The target was the lactose-specific EIIA component of the Spiroplasma phosphotransferase system (PTS): MNDRVEGKKYVKKKRNNIKGLELVAYAGEARSLIMECINNAKNNDFEKIDELMKEAEELLNQAHRSQADMLFEEAKEEYNEITLTIIHGQDHLMTTLLLKDLAYNLIEFWKKQKKWLELF

The starting binder was a 121-residue nanobody, numbered sequentially along its chain: QVQLQESGGGLEQPGGSLRLSCATSGVKDRISIMGWYRQAPGKQRELVATFLGEDVIEYADFVEGRFTISRDNAKNTVYLQMNGLRPEDTAVYYCHALIVNRRPGTASDYWGQGTQVTVSS

This is the structural model for those sequences.
């Protein structure tokens, strides 16, 4: 595809999908880890939750870096193309951040339930 | 180690069909980002089609509904069904996977060796 409309660069206005793919991948893996934590807590298994949540946070940090890199590159060049990769990456990142916040609440709920059951 | 092996390329006439396959080895986990790129002589490598997770797929505009990506997760294999081939589709087709490691949390690209697709005029 030829993106000669703006004249600043003769490079196609194709999105650099590499950073968008990274965003999808990092957020997706973080989501998987957070879901594992929720399932473990649901089954009264809290042993690995702190480690898994820490790994998920690191992956979300990497996802944020990929997003920032895409925004920085967009500011340097006028892009008019929004790809499905970018949309899906943003969806994954945002929904995973929400899932993380909810997961902390769910995990605490099950911790308290376990303590109550042990007292009675 | 992770290896991607393409197959199915060859010579075809305009309007013809080819089916490309990409098998993976050296991977224990399911690969969520996997697809096809192509590179014609003197051009940059460009996306053809890729999975973005389980069922989300992106196709390049030039595909125009002629190609279909699919996969068999049990075999860790991705396919590209190419119909309505045109001389412009002549290129080396590369399989690509993006794999996230957990410790450390990093993503790495993997590429196959490429398979030549030639569409005569």
């Amino acid at each position: 595809m030829n993106d000669r409309v703006e004249g600043k660069k003769y490079v196609k206005k194709k999105r650099n999908n590499i950073k968008g793919l990274e965003l999808v991948a990092y957020a997706g893996e973080a989501r998987s880890l957070i879901m594992e934590c929720i399932n473990n807590a649901k089954n009264n298994d809290f042993e690995k939750i702190d480690e898994l949540m820490k790994e998920a946070e690191e992956l979300l940090n990497q996802a944020h870096r990929s997003q920032a890199d895409m925004l920085f590159e967009e500011a340097k060049e006028e892009y008019n193309e929004i790809t499905l990769t970018i949309i899906h990456g943003q969806d994954h990142l945002m929904t995973t951040l929400l899932l993380k916040d909810l997961a902390y609440n769910l995990i605490e709920f099950w911790k308290k339930q376990k303590k109550w059951l042990e007292l009675f | 180690q992770v290896q991607l092996q393409e197959s199915g390329g060859g010579l075809e006439q305009p309007g013809g069909s080819l089916r490309l396959s990409c098998a993976t080895s050296g991977v224990k986990d399911r690969i969520s980002i996997m697809g096809w790129y192509r590179q014609a002589p003197g051009k940059q490598r460009e996306l053809v089609a890729t999975f973005l997770g389980e069922d989300v797929i992106e196709y390049a505009d030039f595909v125009e509904g002629r190609f279909t990506i699919s996969r068999d997760n049990a075999k860790n294999t991705v396919y590209l069904q190419m119909n309505g081939l045109r001389p412009e589709d002549t290129a080396v087709y590369y399989c690509h996977a993006l794999i996230v490691n957990r410790r450390p949390g990093t993503a790495s690209d993997y590429w196959g060796q490429g398979t030549q697709v030639t569409v005569s005029s």

The site was largely helical. It comprised a mostly nonpolar patch at target Leu21, Val24, Ala25 and Tyr26, bordered by Glu22 and Glu29; an acidic stretch carrying Glu51, Glu55 and Glu58; and a patch at Leu84, Thr85 and His88. CDR1 and CDR3 shared the first, CDR3 reached the second, and CDR2 covered the third. All structures and binding effects were computed from modelled interfaces, and none was measured.

The first candidate carried R103N and G105A in CDR3. Arg103 had formed salt bridges with target Glu51 and Glu55, and the Gly105 backbone had hydrogen-bonded to target Gln62. This binder was predicted to outperform the starting design and became the parent sequence, the basis for further mutations. Asn103 hydrogen-bonded to target Glu55, while Ala105 gave up the Gln62 bond and rested against target Glu58 and Leu59. The added methyl group may have outweighed the lost salt bridges, although neither mutation was tested alone.

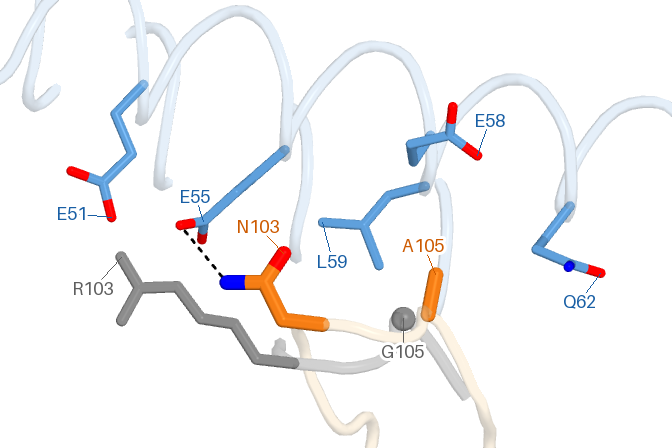
G105A and R103N near target Glu51, Glu55, Glu58, Leu59 and Gln62, with old side chains gray, new ones orange and target residues blue. Only one of the repeated predictions is pictured each time, with dashes for its possible hydrogen bonds; some don't hold up in repeat predictions, and the text doesn't count them.

L98R, V100R and R102N also altered CDR3. Leu98 had lain against target Leu21, Glu22 and Ala25, and Val100 against Ala25, Tyr26 and Glu29; Arg102 had touched target Leu33 and paired with Glu55. Relative to the parent sequence, the set was predicted to be highly detrimental. No reliable binding pose emerged, perhaps because long, charged arginines could not occupy space suited to compact nonpolar groups.

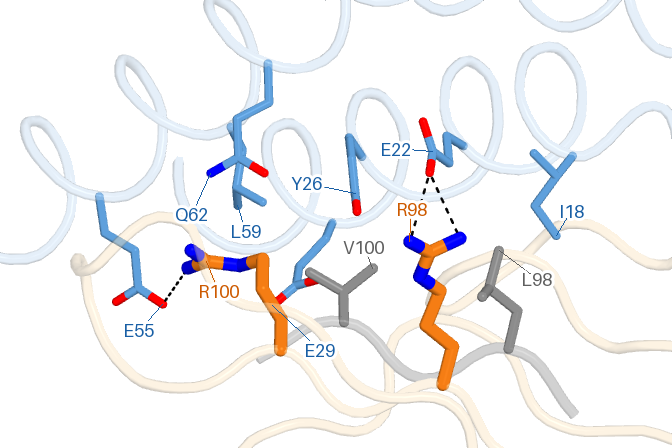
V100R and L98R with target residues including Ile18, Glu22, Tyr26 and Glu29.

The next candidate combined I57V with N103K. Ile57, in CDR2, had only grazed target Leu84, while Asn103 had hydrogen-bonded to target Glu55. In the models the pair appeared neutral, and it was not retained. Val57 remained peripheral, and Lys103 restored salt bridges to target Glu51 and Glu55. Such charge pairs may add little when they must compete with water.

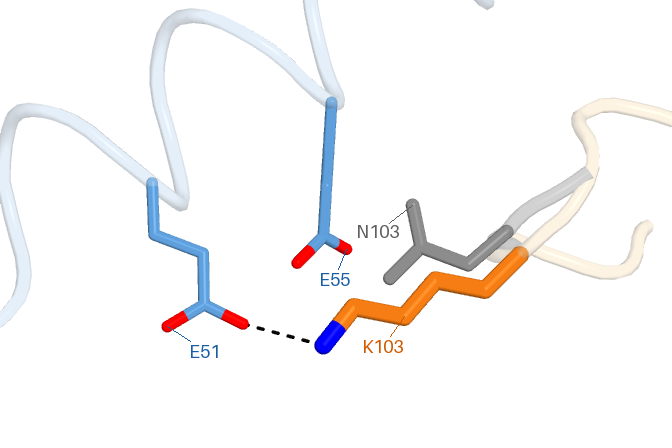
N103K beside target Glu51 and Glu55.

N103K was then joined by S32N in CDR1 and G53D in CDR2. Whereas Asn103 had bonded to target Glu55, neither the binder's Ser32 nor Gly53 had made lasting contact. The combination was a predicted gain for binding and became the parent sequence. Asn32 hydrogen-bonded to target Glu29, which also gained a salt bridge from binder Arg30, and Asp53 lay against target His88 and hydrogen-bonded to it. Binder Ile33 lost some packing, and binder Leu52 its backbone bond to His88. Because Lys103 made the same salt bridges as in the preceding neutral candidate, the new CDR1 and CDR2 contacts were the likelier source of the gain.

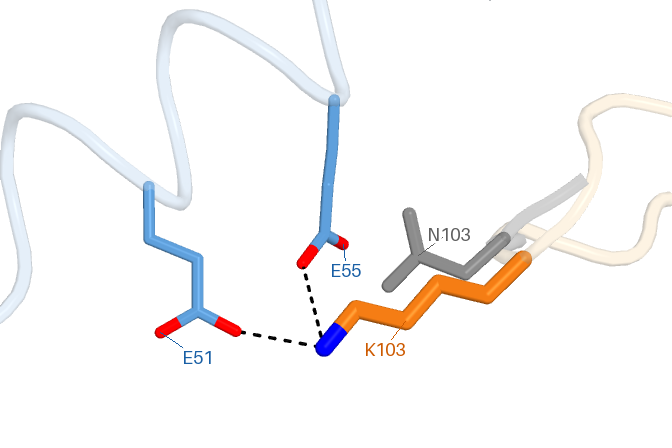
N103K with target Glu51 and Glu55.

D53N, L98I and A107G followed. Asp53 had engaged target His88, Leu98 had covered target Leu21, Glu22 and Ala25, and Ala107 had met target Tyr26 through packing and a backbone hydrogen bond. Carrying these mutations, the binder was expected to attach less firmly. The hydrogen bonds survived, but Asn53, Ile98 and Gly107 lost packing against target His88, Ala25 and Tyr26, respectively, suggesting a looser fit.

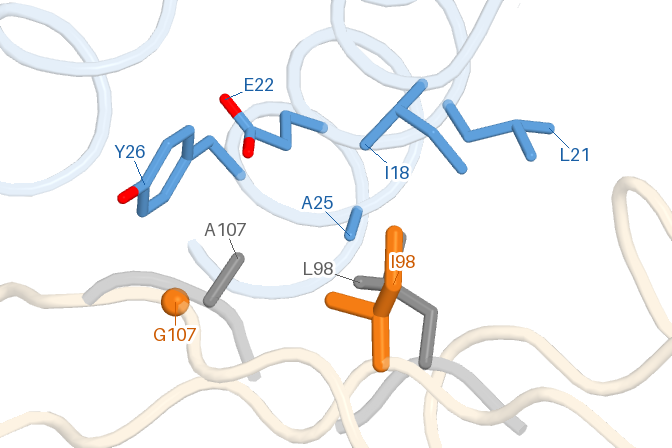
L98I and A107G with target Ile18, Leu21, Glu22, Ala25 and Tyr26.

Another candidate combined the reversions D53G and K103R with A105K. On the target, Asp53 had contacted His88, Lys103 had paired with Glu51 and Glu55, and Ala105 had touched Glu58 and Leu59. The computed verdict was a probable impairment, and a large one. Lys105 formed salt bridges with target Glu55 and Glu58, but Arg103 scarcely reached its acidic partners, Gly53 made no stable contact, and Arg102 left target Leu33. The new lysine may have competed with its basic neighbours, compounding the loss of Asp53.

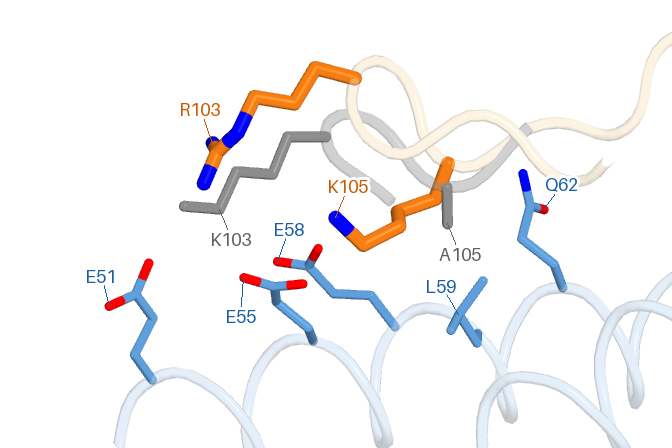
A105K and K103R with target Glu51, Glu55, Glu58, Leu59 and Gln62.

L52I and E58D changed CDR2, where Leu52 had covered target Leu84, Thr85 and His88. Binder Glu58 had leaned on Leu84 and hydrogen-bonded to the side chain and backbone of Thr85. This candidate was predicted to match the parent sequence, which was kept. Ile52 preserved the packing, whereas Asp58 retained only the side-chain bond. Binder Val56 lost target His88, but Asp53 gained a hydrogen bond to target His92, so small changes may have cancelled.

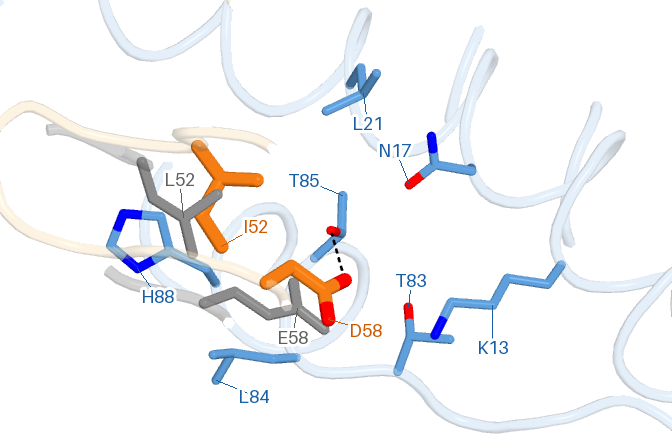
L52I and E58D with target residues including Leu84, Thr85 and His88.

I57V was next paired with T106S, at positions that had merely brushed target Leu84 and Tyr26, respectively. The models judged the pair likely neutral, and it was set aside. Val57 and Ser106 stayed equally marginal, so the deleted methyl groups had presumably contributed little.

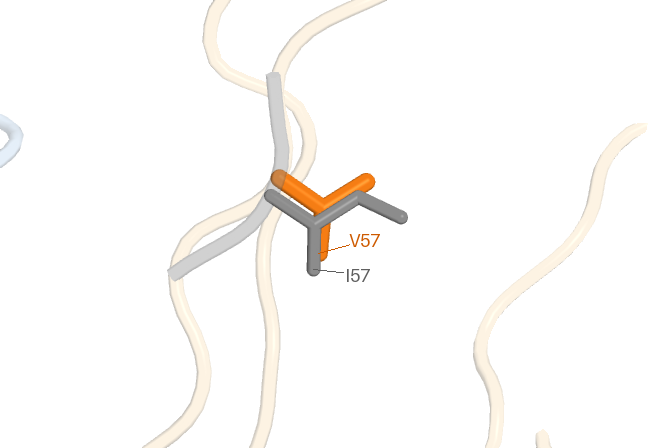
I57V, with no target residue near enough to be drawn.

E58S, N101Q and A105V spanned CDR2 and CDR3. Binder Glu58 had held target Leu84 and Thr85, Asn101 had skimmed target Leu59, and Ala105 had touched target Glu58 and Leu59. In the prediction, these mutations appeared to compromise binding. Val105 additionally reached target Tyr26 and Gln62, but Gln101 found no steady partner, Ser58 lost the Thr85 hydrogen bonds, and packing thinned at binder Val56, Leu98 and Lys103. Serine was probably too short to replace the glutamate, although the bulkier valine may also have shifted CDR3.

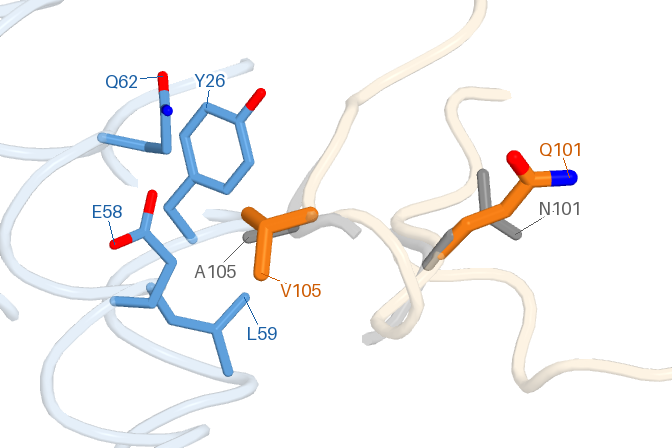
A105V and N101Q with target Tyr26, Glu58, Leu59 and Gln62.

The following candidate carried T50R, L52P and K103H. Thr50 had lightly touched target Leu21, binder Leu52 had covered the patch around target Thr85, and Lys103 had paired with target Glu51 and Glu55. The result was a predicted loss for binding. Arg50 settled against target Leu21 and His103 hydrogen-bonded to target Glu55, but Pro52 made only glancing contact, and binder Val56 and Glu58 came away from target Leu84. Proline, which restricts the backbone and lacks leucine's reach, plausibly loosened CDR2.

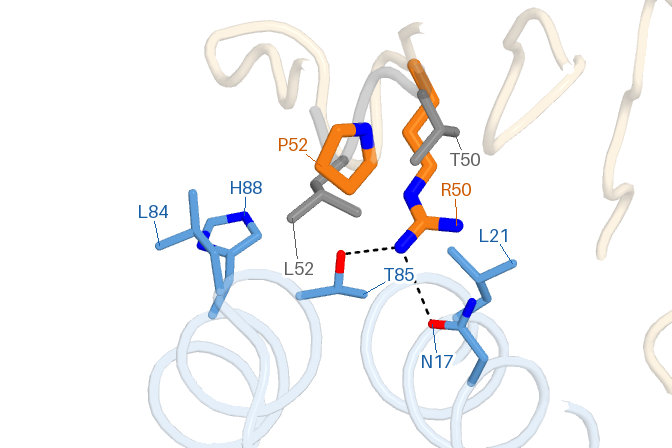
L52P and T50R with target Asn17, Leu21, Leu84, Thr85 and His88.

N32M, V100N and K103Y were introduced together. Asn32 had bonded to target Glu29, Val100 had sat among target Ala25, Tyr26 and Glu29, and Lys103 had bridged target Glu51 and Glu55. This binder was expected to attach far less firmly. It could not be placed with confidence, leaving no contacts to interpret, though burying a polar amide in place of Val100 may have been costly.

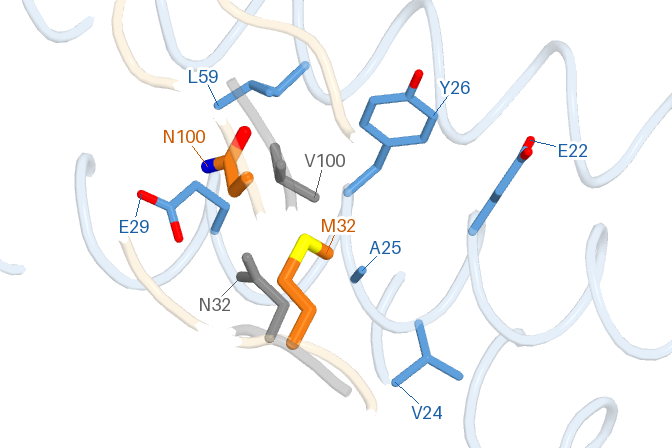
V100N and N32M, with the variant laid onto the earlier design's pose, near target Ala25, Tyr26 and Glu29.

I33L, E58I and L98F changed one residue in each CDR. Ile33 had touched target Leu21, binder Glu58 had held target Leu84 and Thr85, and Leu98 had covered target Leu21, Glu22 and Ala25. The calculation indicated a probable, severe impairment. The new leucine moved to target Val24 and Ala25, and Phe98 added target Ile18. However, Ile58 could not reproduce the Thr85 bonds, CDR2 withdrew from Leu84, and Asn32 lost target Glu29. Extra nonpolar contact apparently could not offset these losses.

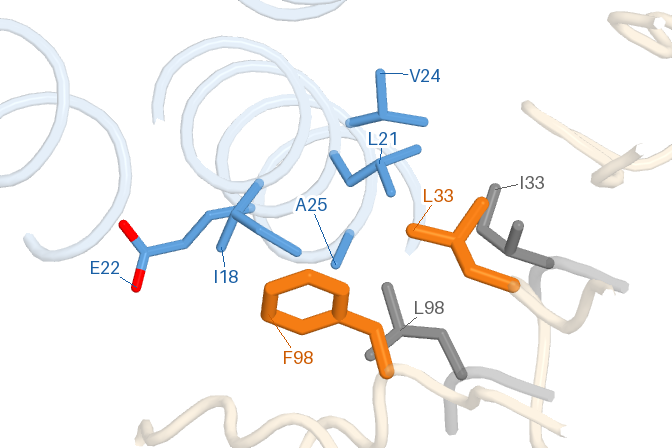
L98F and I33L with target Ile18, Leu21, Glu22, Val24 and Ala25.

V100I, R102F and D109S all fell in CDR3. Val100 had contacted target Ala25, Tyr26 and Glu29, Arg102 had engaged target Leu33 and Glu55, and Asp109 had lain near the similarly charged target Glu22. The candidate was predicted to underperform the parent sequence by a wide margin. No dependable pose was obtained, so crowding at position 100 and removal of the Arg102 salt bridge remained conjectural causes.

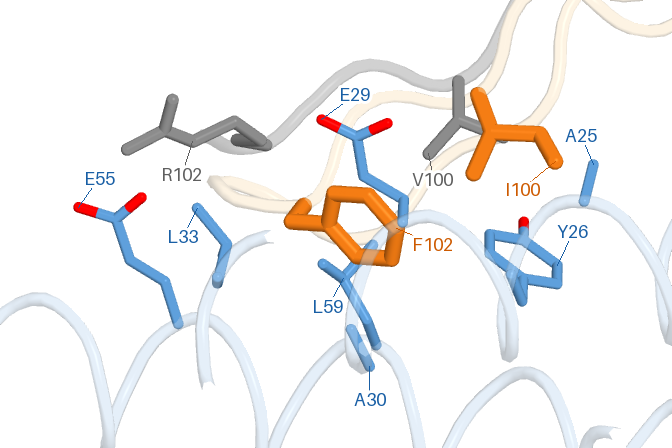
V100I and R102F, with the variant laid onto the earlier design's pose, near target Ala25, Tyr26, Glu29, Leu33 and Glu55.

V100L and D109I again replaced the valine over target Ala25, Tyr26 and Glu29 and the aspartate beside target Glu22. By computation, the pair was likely to be strongly detrimental. The binder adopted a different pose, with Leu100 on target Leu21 and Ile109 on target Glu22, Ala25 and Tyr26. Leucine may have fitted the valine's place poorly, while the new isoleucine competed for the same surface.

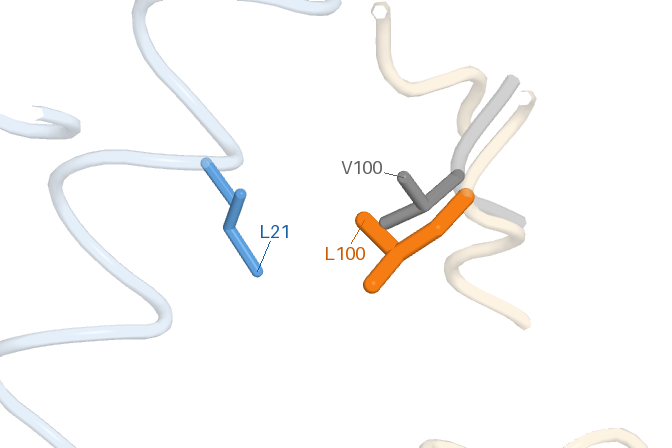
V100L near target Leu21, with the old binder laid onto the new pose.

E58D was then combined with A107L. Binder Glu58 had held target Leu84 and Thr85, and Ala107 had rested on target Tyr26. The mutations appeared neutral in the models and were not carried forward. Asp58 this time kept all the glutamate's contacts, and Leu107 added target Glu22 while preserving the backbone bond to Tyr26. Binder Ile33 gained packing as Leu98 and Val100 lost some, suggesting that contact was merely redistributed.

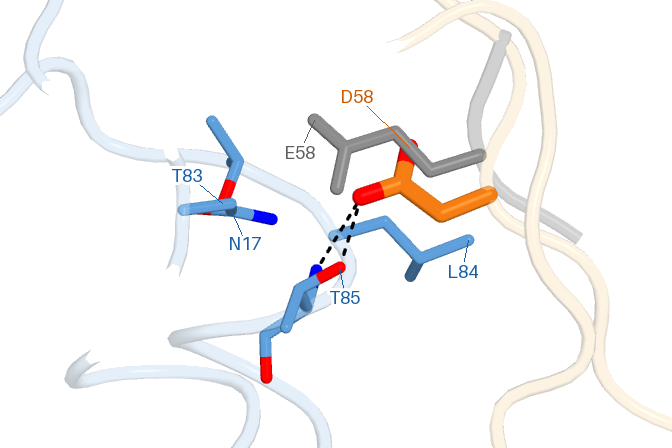
E58D with target Asn17, Thr83, Leu84 and Thr85.

A further candidate carried V56L, I57V and D109N. Val56 had touched target Leu84 and His88, Ile57 had grazed Leu84, and Asp109 had faced target Glu22. The set was a predicted gain for binding and was retained. Leu56 kept the same partners, Val57 stayed peripheral, and Asn109 hydrogen-bonded to Glu22. Binder Ala107 also gained packing against Glu22, and Ile33 against target Val24. Exchanging charge repulsion for a hydrogen bond was a plausible explanation, though the larger Leu56 may have contributed; I57V had previously appeared only in neutral pairs.

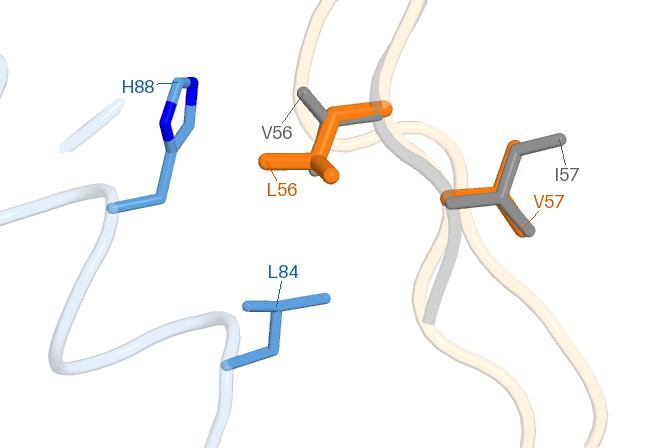
V56L and I57V with target Leu84 and His88.

This candidate was the best overall, with a confidently modelled interface and far better predicted binding than the starting design. It carried S32N, G53D, V56L, I57V, R103K, G105A and D109N: QVQLQESGGGLEQPGGSLRLSCATSGVKDRINIMGWYRQAPGKQRELVATFLDEDLVEYADFVEGRFTISRDNAKNTVYLQMNGLRPEDTAVYYCHALIVNRKPATASNYWGQGTQVTVSS

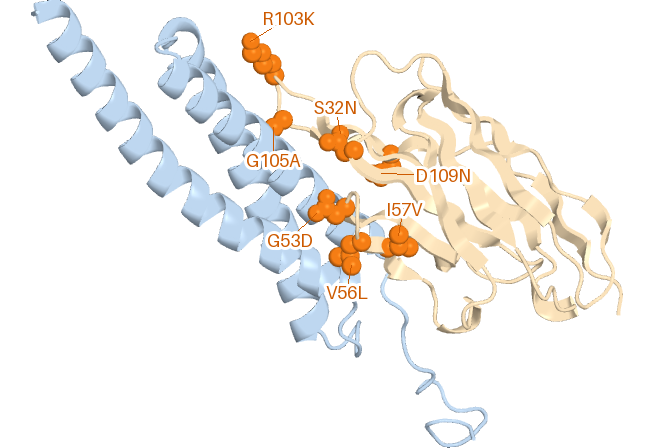
The whole final complex, with the target pale blue, the binder pale orange and side chains that differ from the start as orange spheres.

Taken together, the predictions favoured a closely fitted aliphatic centre, with binder Ile33, Leu98 and Val100 on the target helix around Leu21 and Ala25. Every candidate that replaced Val100 fared far worse, even with isoleucine or leucine, although each carried other mutations. At target Leu84, Thr85 and His88, the models favoured leucine or isoleucine at binder position 52, an aliphatic residue at 56, aspartate at 53, and a carboxylate at 58 to accept hydrogen bonds from Thr85.

Along the acidic margins, the predictions favoured neutral amides at binder positions 32 and 109, facing target Glu29 and Glu22, together with Arg102 against target Leu33 and Glu55 and a small alanine at 105. Position 103 accepted lysine or asparagine, 107 accepted alanine or leucine, and 57 and 106 tolerated conservative changes. As far as grouped mutations could show, the features to avoid were charged, polar or larger side chains in the centre, proline at 52, loss of the carboxylate at 58, an additional positive charge at 105, and an acidic residue beside target Glu22.